Mutations in a minibinder against ribosomal protein bL25

The target is large ribosomal subunit protein bL25 from Enterobacterales.

Target sequence: MLTINTIERNKLGKRNSRKLRRNNKIPAVLYKNKENPIHITLIHDEIINKKNKKDFFEPLNLIVNNKKIKAKIKEIQYHPFKPKLIHIDFIIIN

Starting binder: GEGERKRVMKQLKALYKKIKAAGSPSKAQLMETARLYFAARRLAKESDEFRRQVDEIMFKFALLREEINQ

This is the structural model for those sequences.
């Protein structure tokens, strides 16, 4: 099962998201059932990597504040013209 | 519907193969990839299975673009 390190973020909004992307980071959201979502940041090179091609779309672990959270991809938004991911939505499973 | 989803996915896969074989995308291929992606996103609302397939092929495009830029 793939494990991905994340950084919880408290700065939100379009301006912050653009700043993250300029710095090789991907804004993401981890949705919890009936609770406020967790806003996280991913590192582009840790995501866009051949080693992840097979397992990224299967259930995976997100490390958030040193805790493993089992999740899966809910949706990805890709940049249509640049090799960049705009946003990733995860949903907690189990 | 299902027919259009299959057509769009076939076109995305064919375009991926052409770009990979050429080693880089032409300007026209970038525009066509964008057009197909927007169509695929709209159609993905119809089927979670298709949404996953779209995310998977687009991940392959991202990997390819990363390799080309290096």
């Amino acid at each position: 099962m793939l494990t991905i390190n994340t950084i919880e973020r408290n700065k939100l909004g379009k301006r912050n998201s653009r700043k993250l992307r300029r710095n090789n980071k991907i804004p993401a959201v981890l949705y919890k059932n009936k609770e406020n979502p967790i806003h996280i940041t991913l590192i582009h090179d840790e995501i866009i990597n051949k080693k992840n091609k097979k397992d990224f779309f299967e259930p995976l672990n997100l490390i958030v504040n040193n805790k493993k959270i089992k999740a899966k991809i809910k949706e990805i938004q890709y940049h249509p013209f640049k090799p960049k991911l705009i946003h990733i939505d995860f949903i907690i499973i189990n | 519907g299902e027919g259009e989803r299959k057509r769009v996915m076939k076109q995305l896969k064919a375009l991926y193969k052409k770009i990979k074989a050429a080693g880089s995308p032409s300007k026209a291929q970038l525009m066509e990839t964008a057009r197909l992606y927007f169509a695929a996103r709209r159609l993905a609302k119809e089927s979670d299975e298709f949404r996953r397939q779209v995310d998977e092929i687009m991940f392959k495009f991202a990997l390819l673009r990363e390799e080309i830029n290096q």

The structures and binding effects described here may be plausible, but all are computed and none is measured.

The first variant puts leucine in place of Glu56, a residue of the binder's third helix that rests against target Phe57. Computed binding goes down. Leucine still touches Phe57, but binder Arg52 loses its hydrogen bond to that residue's backbone. A greasier side chain seems to add little here, and the starting design remains the running best.

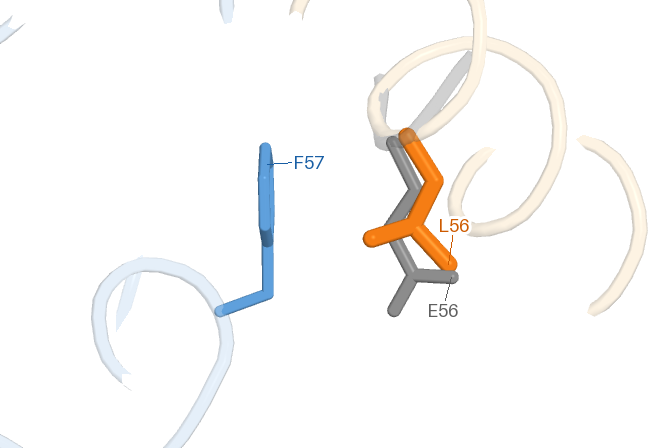
Leucine in place of Glu56 beside target Phe57, with the old side chain gray, the new one orange and target residues blue. In every panel, a dashed line is a polar contact in that particular model; the description keeps to bonds found in a majority of the models.

Next comes aspartate in place of binder Lys60, which lies against target Lys53, positive charge beside positive charge. The modelled interaction is essentially unchanged. Aspartate forms a salt bridge with Lys53, but water may screen such a pair enough to make it worth little. Lysine stays.

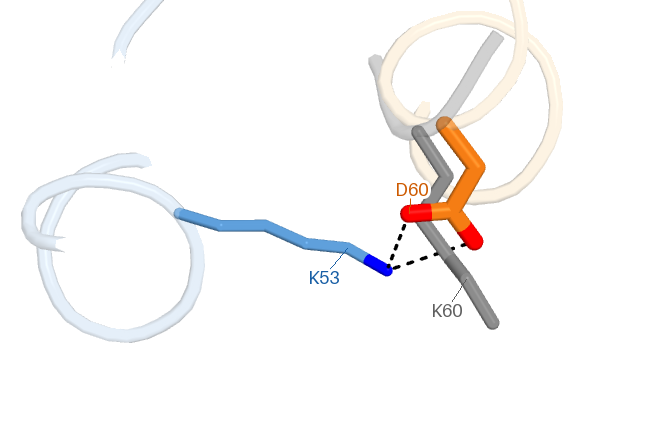
Aspartate in place of Lys60, with target Lys53.

Binder Phe59 nestles among target Ile47, Ile48, Asn52, Lys53, Phe56 and Phe57, and its backbone hydrogen-bonds to Tyr78. Valine in its place brings a large predicted loss. The binder no longer has a reliable modelled position on the target. Valine is probably too short to fill this largely hydrophobic pocket, which suggests that the ring anchors the interface.

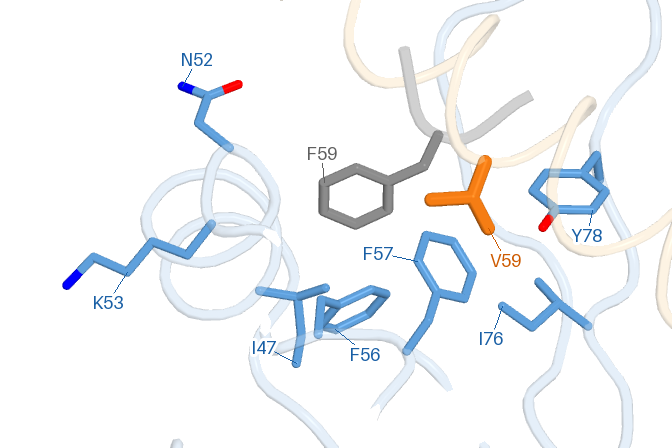
Valine in place of Phe59, with target residues including Ile47, Phe56, Phe57 and Tyr78.

The following variant has leucine in place of binder Asp55, which touches target Phe57 and Ile76 and hydrogen-bonds through its own backbone to Tyr78. The modelled interface deteriorates sharply. The docking becomes too uncertain to read new contacts from it. Despite the hydrophobic neighbours, a small polar group may be the better match beside the target's strand.

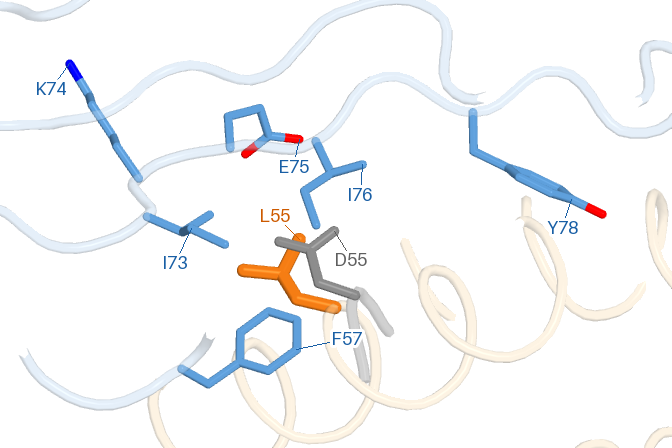
Leucine in place of Asp55, with target Phe57, Glu75, Ile76 and Tyr78 among the residues shown.

Further along the third helix, glutamine is tried in place of Leu63, which contacts target Ile48, Asn49, Lys50 and Lys53. The result is a predicted gain. Glutamine keeps touching Ile48 and Lys53 and adds hydrogen bonds to the backbone of Ile48 and Asn49. Its amide probably satisfies polar groups at the end of a target helix that leucine could only cover. Binder Asp55 also gains a hydrogen bond to the backbone of target Ile76, and binder Phe59 now reaches target Tyr78 and Leu85 with its side chain. This variant becomes the running best.

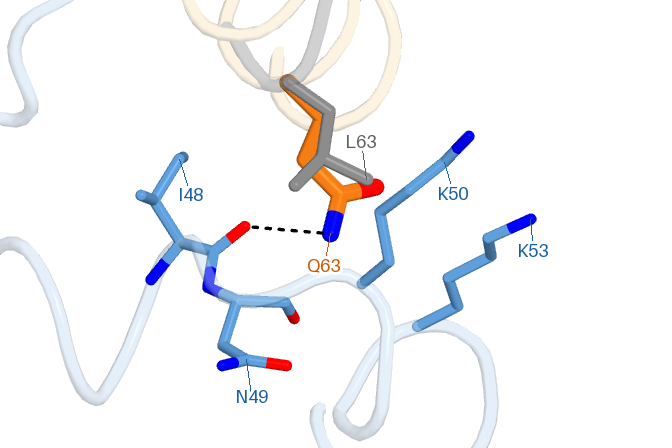
Glutamine in place of Leu63, with target Ile48, Asn49, Lys50 and Lys53.

Binder Met58 lies against target Tyr78. With arginine in its place, computed binding goes down steeply. The binder shifts, the arginine only grazes target His79 and Pro80, and binder Met31 and Ala34 come away from the target loop that carries Pro80 and Phe81. A long charged side chain apparently cannot settle where methionine covered the tyrosine, so methionine is kept.

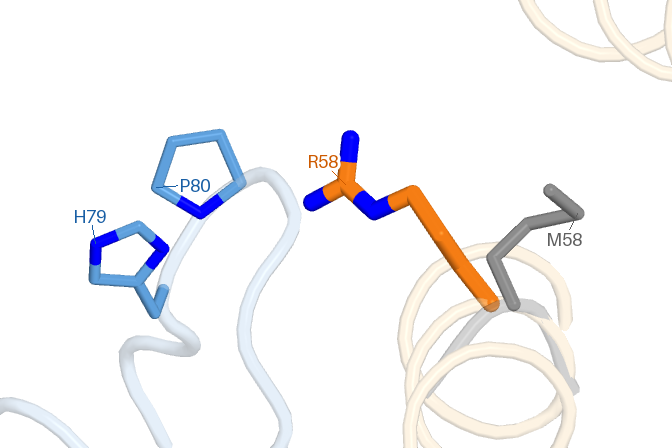
Arginine in place of Met58, with the old binder laid onto the new pose, near target His79 and Pro80.

Arginine in place of binder Ala62 changes a residue whose methyl group sits against target Ile48 and Pro83. This mutation is predicted to impair binding severely. No dependable bound arrangement emerges. The likely cause is a tight, nonpolar space with no room for a large charged group.

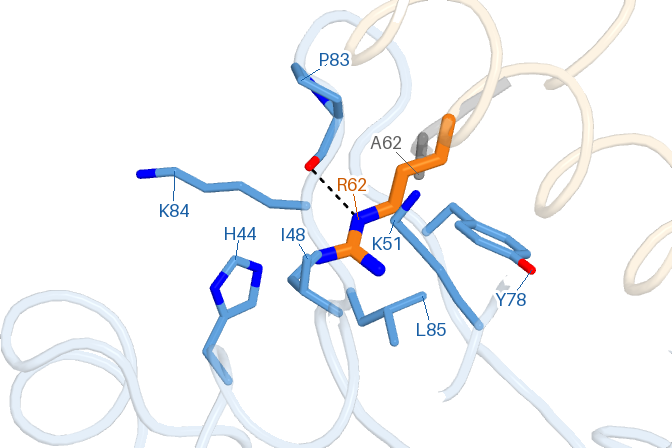
Arginine in place of Ala62, with target Ile48, Tyr78, Pro83 and Leu85 among the surrounding residues.

The next mutation is isoleucine in place of binder Glu66, whose negative charge sits near that of target Asp45. The modelled interaction gets stronger. Isoleucine makes contact with target Ile48 and Pro83, although binder Ala62 loses touch with Ile48 in this model. Relief of the repulsion and new hydrophobic contact could both contribute. Ile66 joins Gln63 in the running best.

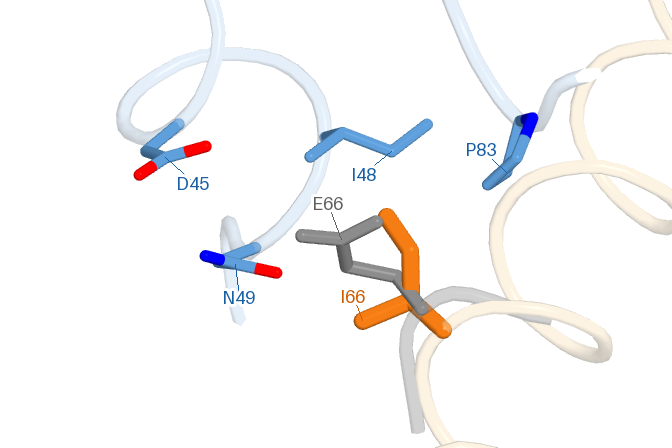
Isoleucine in place of Glu66, with target Asp45, Ile48, Asn49 and Pro83.

In the running best, binder Gln63 touches target Ile48 and hydrogen-bonds to its backbone. Asparagine in place of Gln63 gives a predicted loss. The shorter amide bonds to the backbone of target Asn49 and touches Lys53, but gives up Ile48. Reach appears to matter as well as polarity, since glutamine can both lie against Ile48 and bond to it. Glutamine is retained.

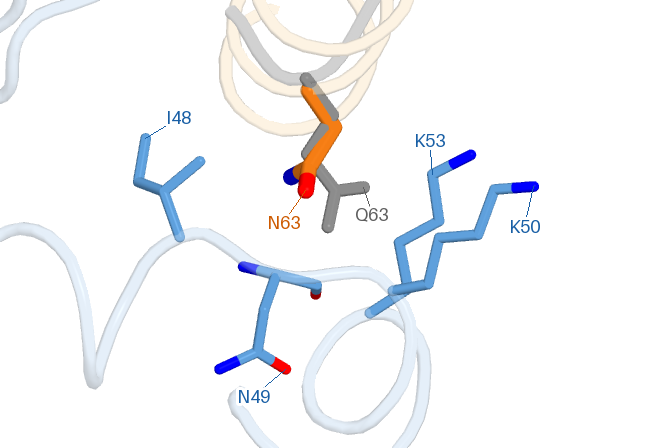
Asparagine in place of Gln63, with target Ile48, Asn49, Lys50 and Lys53.

Isoleucine in place of Pro25 alters a binder loop residue that has no lasting contact with the target. The modelled interface improves. Isoleucine makes no lasting contact either, but binder Leu30 now meets target Phe81, and binder Arg65 meets target Lys82. Removing the rigid proline may let the second helix settle differently, though the contacts do not establish a cause. The mutation is carried into the running best.

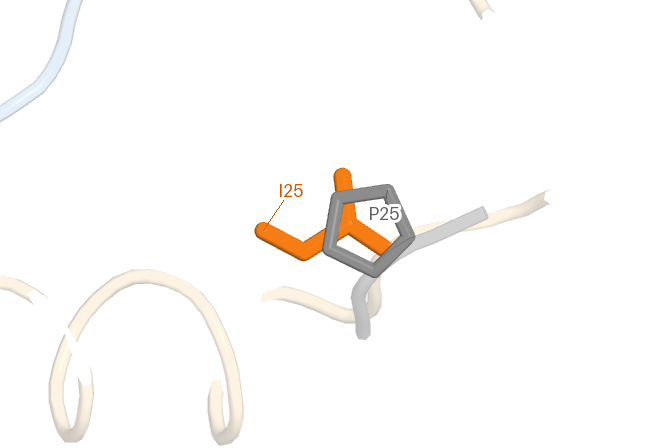
Isoleucine in place of Pro25, with no target residue near enough to be drawn.

Another variant at binder position 55 has isoleucine in place of the aspartate, which touches target Phe57 and Ile76 and now hydrogen-bonds to the Ile76 backbone. The modelled interaction gets weaker. Isoleucine touches target Phe57, Glu75 and Ile76 and keeps the main-chain bond to Tyr78, but its side chain cannot bond to Ile76. Together with the leucine result, this suggests that the position needs a polar partner for the target's strand. Aspartate stays.

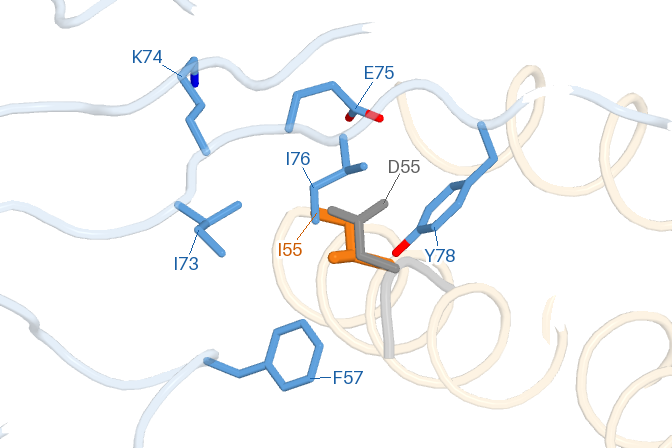
Isoleucine in place of Asp55, with target Phe57, Glu75, Ile76 and Tyr78 among the residues shown.

Binder Arg52 hydrogen-bonds to the backbone of target Phe57 and forms a salt bridge with Glu58. Asparagine in its place leaves computed binding about level. It gives up both interactions and only brushes target Lys74, while binder Arg51 picks up a hydrogen bond to the Lys74 backbone. That bond may compensate, or Arg52 may contribute less than its contacts suggest. The running best is unchanged.

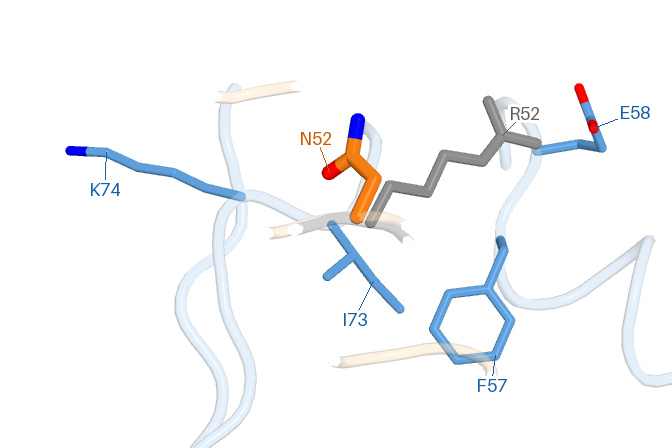
Asparagine in place of Arg52, with target Phe57, Glu58, Ile73 and Lys74.

Tyrosine is then put in place of binder Arg65, which lies along target Lys82 and Pro83 and hydrogen-bonds to the backbone of Phe81. The change is predicted to impair binding. Tyrosine retains only the Pro83 contact. The flexible arginine probably follows this loop and reaches its backbone in a way that a stiff ring cannot, and it is kept.

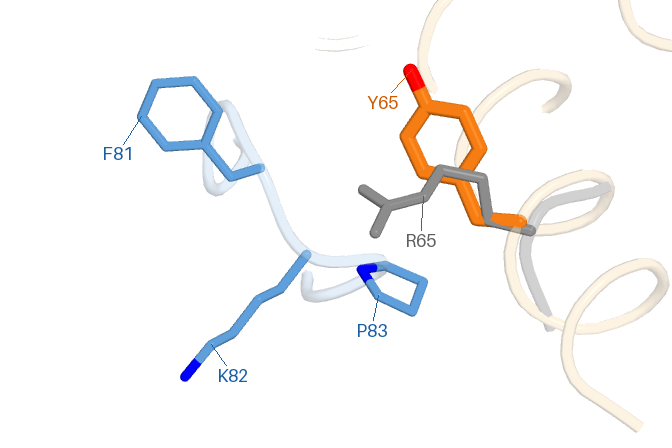
Tyrosine in place of Arg65, with target Phe81, Lys82 and Pro83.

Tryptophan in place of Glu56 returns to a binder residue that rests on target Phe57. There is no clear predicted change. The large ring spreads over target Lys53, Lys54 and Phe57, and binder Gln63 gains a hydrogen bond to Lys53, but binder Arg52 loses its salt bridge with target Glu58. The wider contact may offset a cost of removing glutamate that leucine could not. Neither replacement is an advance, so Glu56 remains.

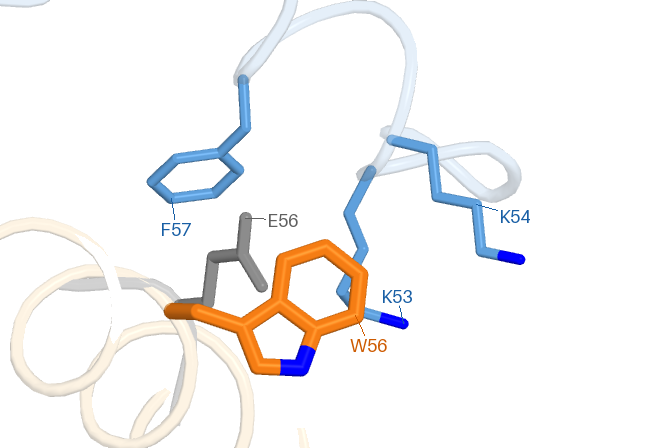
Tryptophan in place of Glu56, with target Lys53, Lys54 and Phe57.

Binder Ile66 touches target Ile48 and Pro83. With valine in its place, the modelled interaction holds roughly steady. Valine keeps Pro83 and falls short of Ile48, so a smaller branched hydrophobic group seems sufficient. The running best keeps isoleucine.

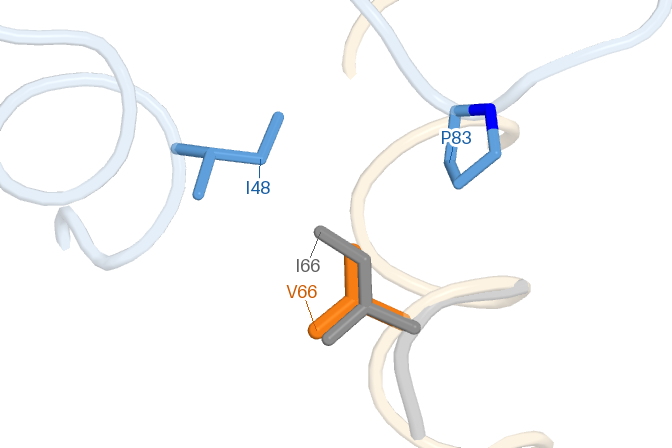
Valine in place of Ile66, with target Ile48 and Pro83.

The next variant carries isoleucine in place of binder Ala62, which is in contact with target Ile48 and Pro83. Computed binding goes down. Isoleucine touches both and adds Tyr78, yet binder Arg52 and Asp55 lose their hydrogen bonds to the backbone of target Phe57 and Ile76, respectively. Some new contacts appear elsewhere, but the extra bulk probably nudges the helix out of its seat. As with arginine, the result points to limited room, and alanine stays.

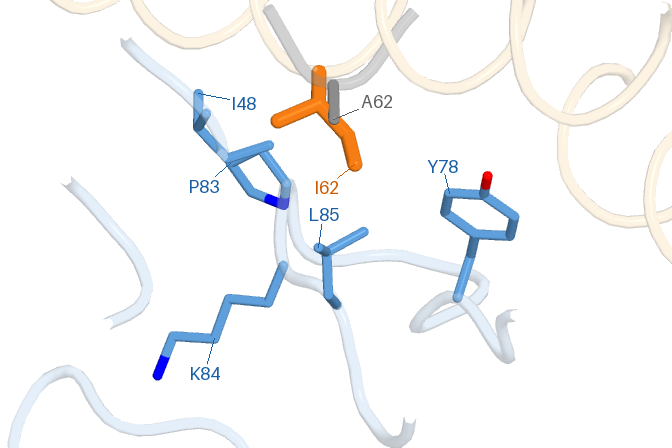
Isoleucine in place of Ala62, with target Ile48, Tyr78, Pro83, Lys84 and Leu85.

Glycine in place of binder Ile66 removes the side chain that meets target Ile48 and Pro83. A predicted loss follows. Glycine has no persistent contact with the target and may also loosen the helix. Since glycine, like isoleucine and valine, avoids the repulsion from target Asp45, removing the charge seems to be only part of what this position needs.

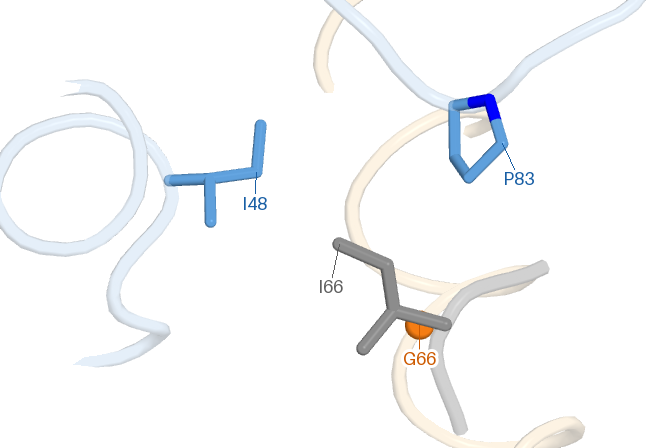
Glycine in place of Ile66, with target Ile48 and Pro83.

The best design overall has isoleucine in place of Pro25, glutamine in place of Leu63 and isoleucine in place of Glu66. It shows a large predicted gain over the starting binder, and its interface is modelled with confidence.

Final binder: GEGERKRVMKQLKALYKKIKAAGSISKAQLMETARLYFAARRLAKESDEFRRQVDEIMFKFAQLRIEINQ

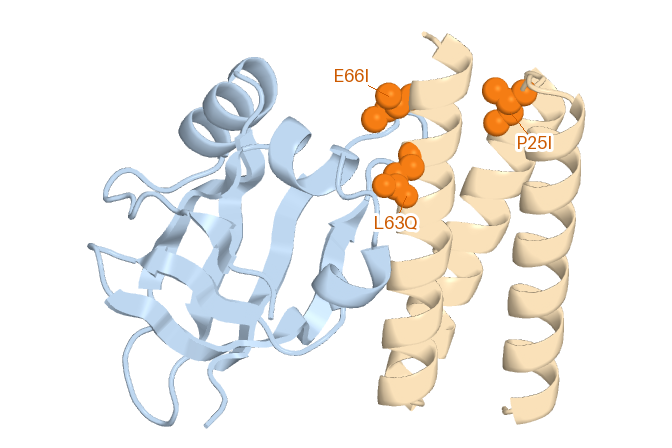
The whole final complex, with the target pale blue, the binder pale orange and the side chains that differ from the start as orange spheres.

The predictions favor a binder whose third helix sets a large hydrophobic ring, Phe59, into the pocket lined by target Ile47, Ile48, Phe56, Phe57, Tyr78 and Leu85. Around it, they favor methionine at binder position 58 against target Tyr78, a residue as small as alanine at 62, and isoleucine or valine at 66 against target Pro83. The binder's second helix covers target Tyr78, Pro80 and Phe81, though its contact residues are untested. Isoleucine is preferred to proline at binder position 25, for reasons that remain uncertain.

The polar residues that the predictions favor all reach the target's backbone: Asp55 at target Ile76, Gln63 at target Ile48, and Arg65 at target Phe81. Salt bridges from binder positions 52 and 60 make little computed difference, and added hydrophobicity at 56 brings no predicted gain. On this modelled evidence, the things to avoid in the binder are a small side chain at 59, arginine at 58, bulk at 62, an aliphatic residue at 55, a shorter amide or leucine at 63, tyrosine at 65, and glutamate or glycine at 66.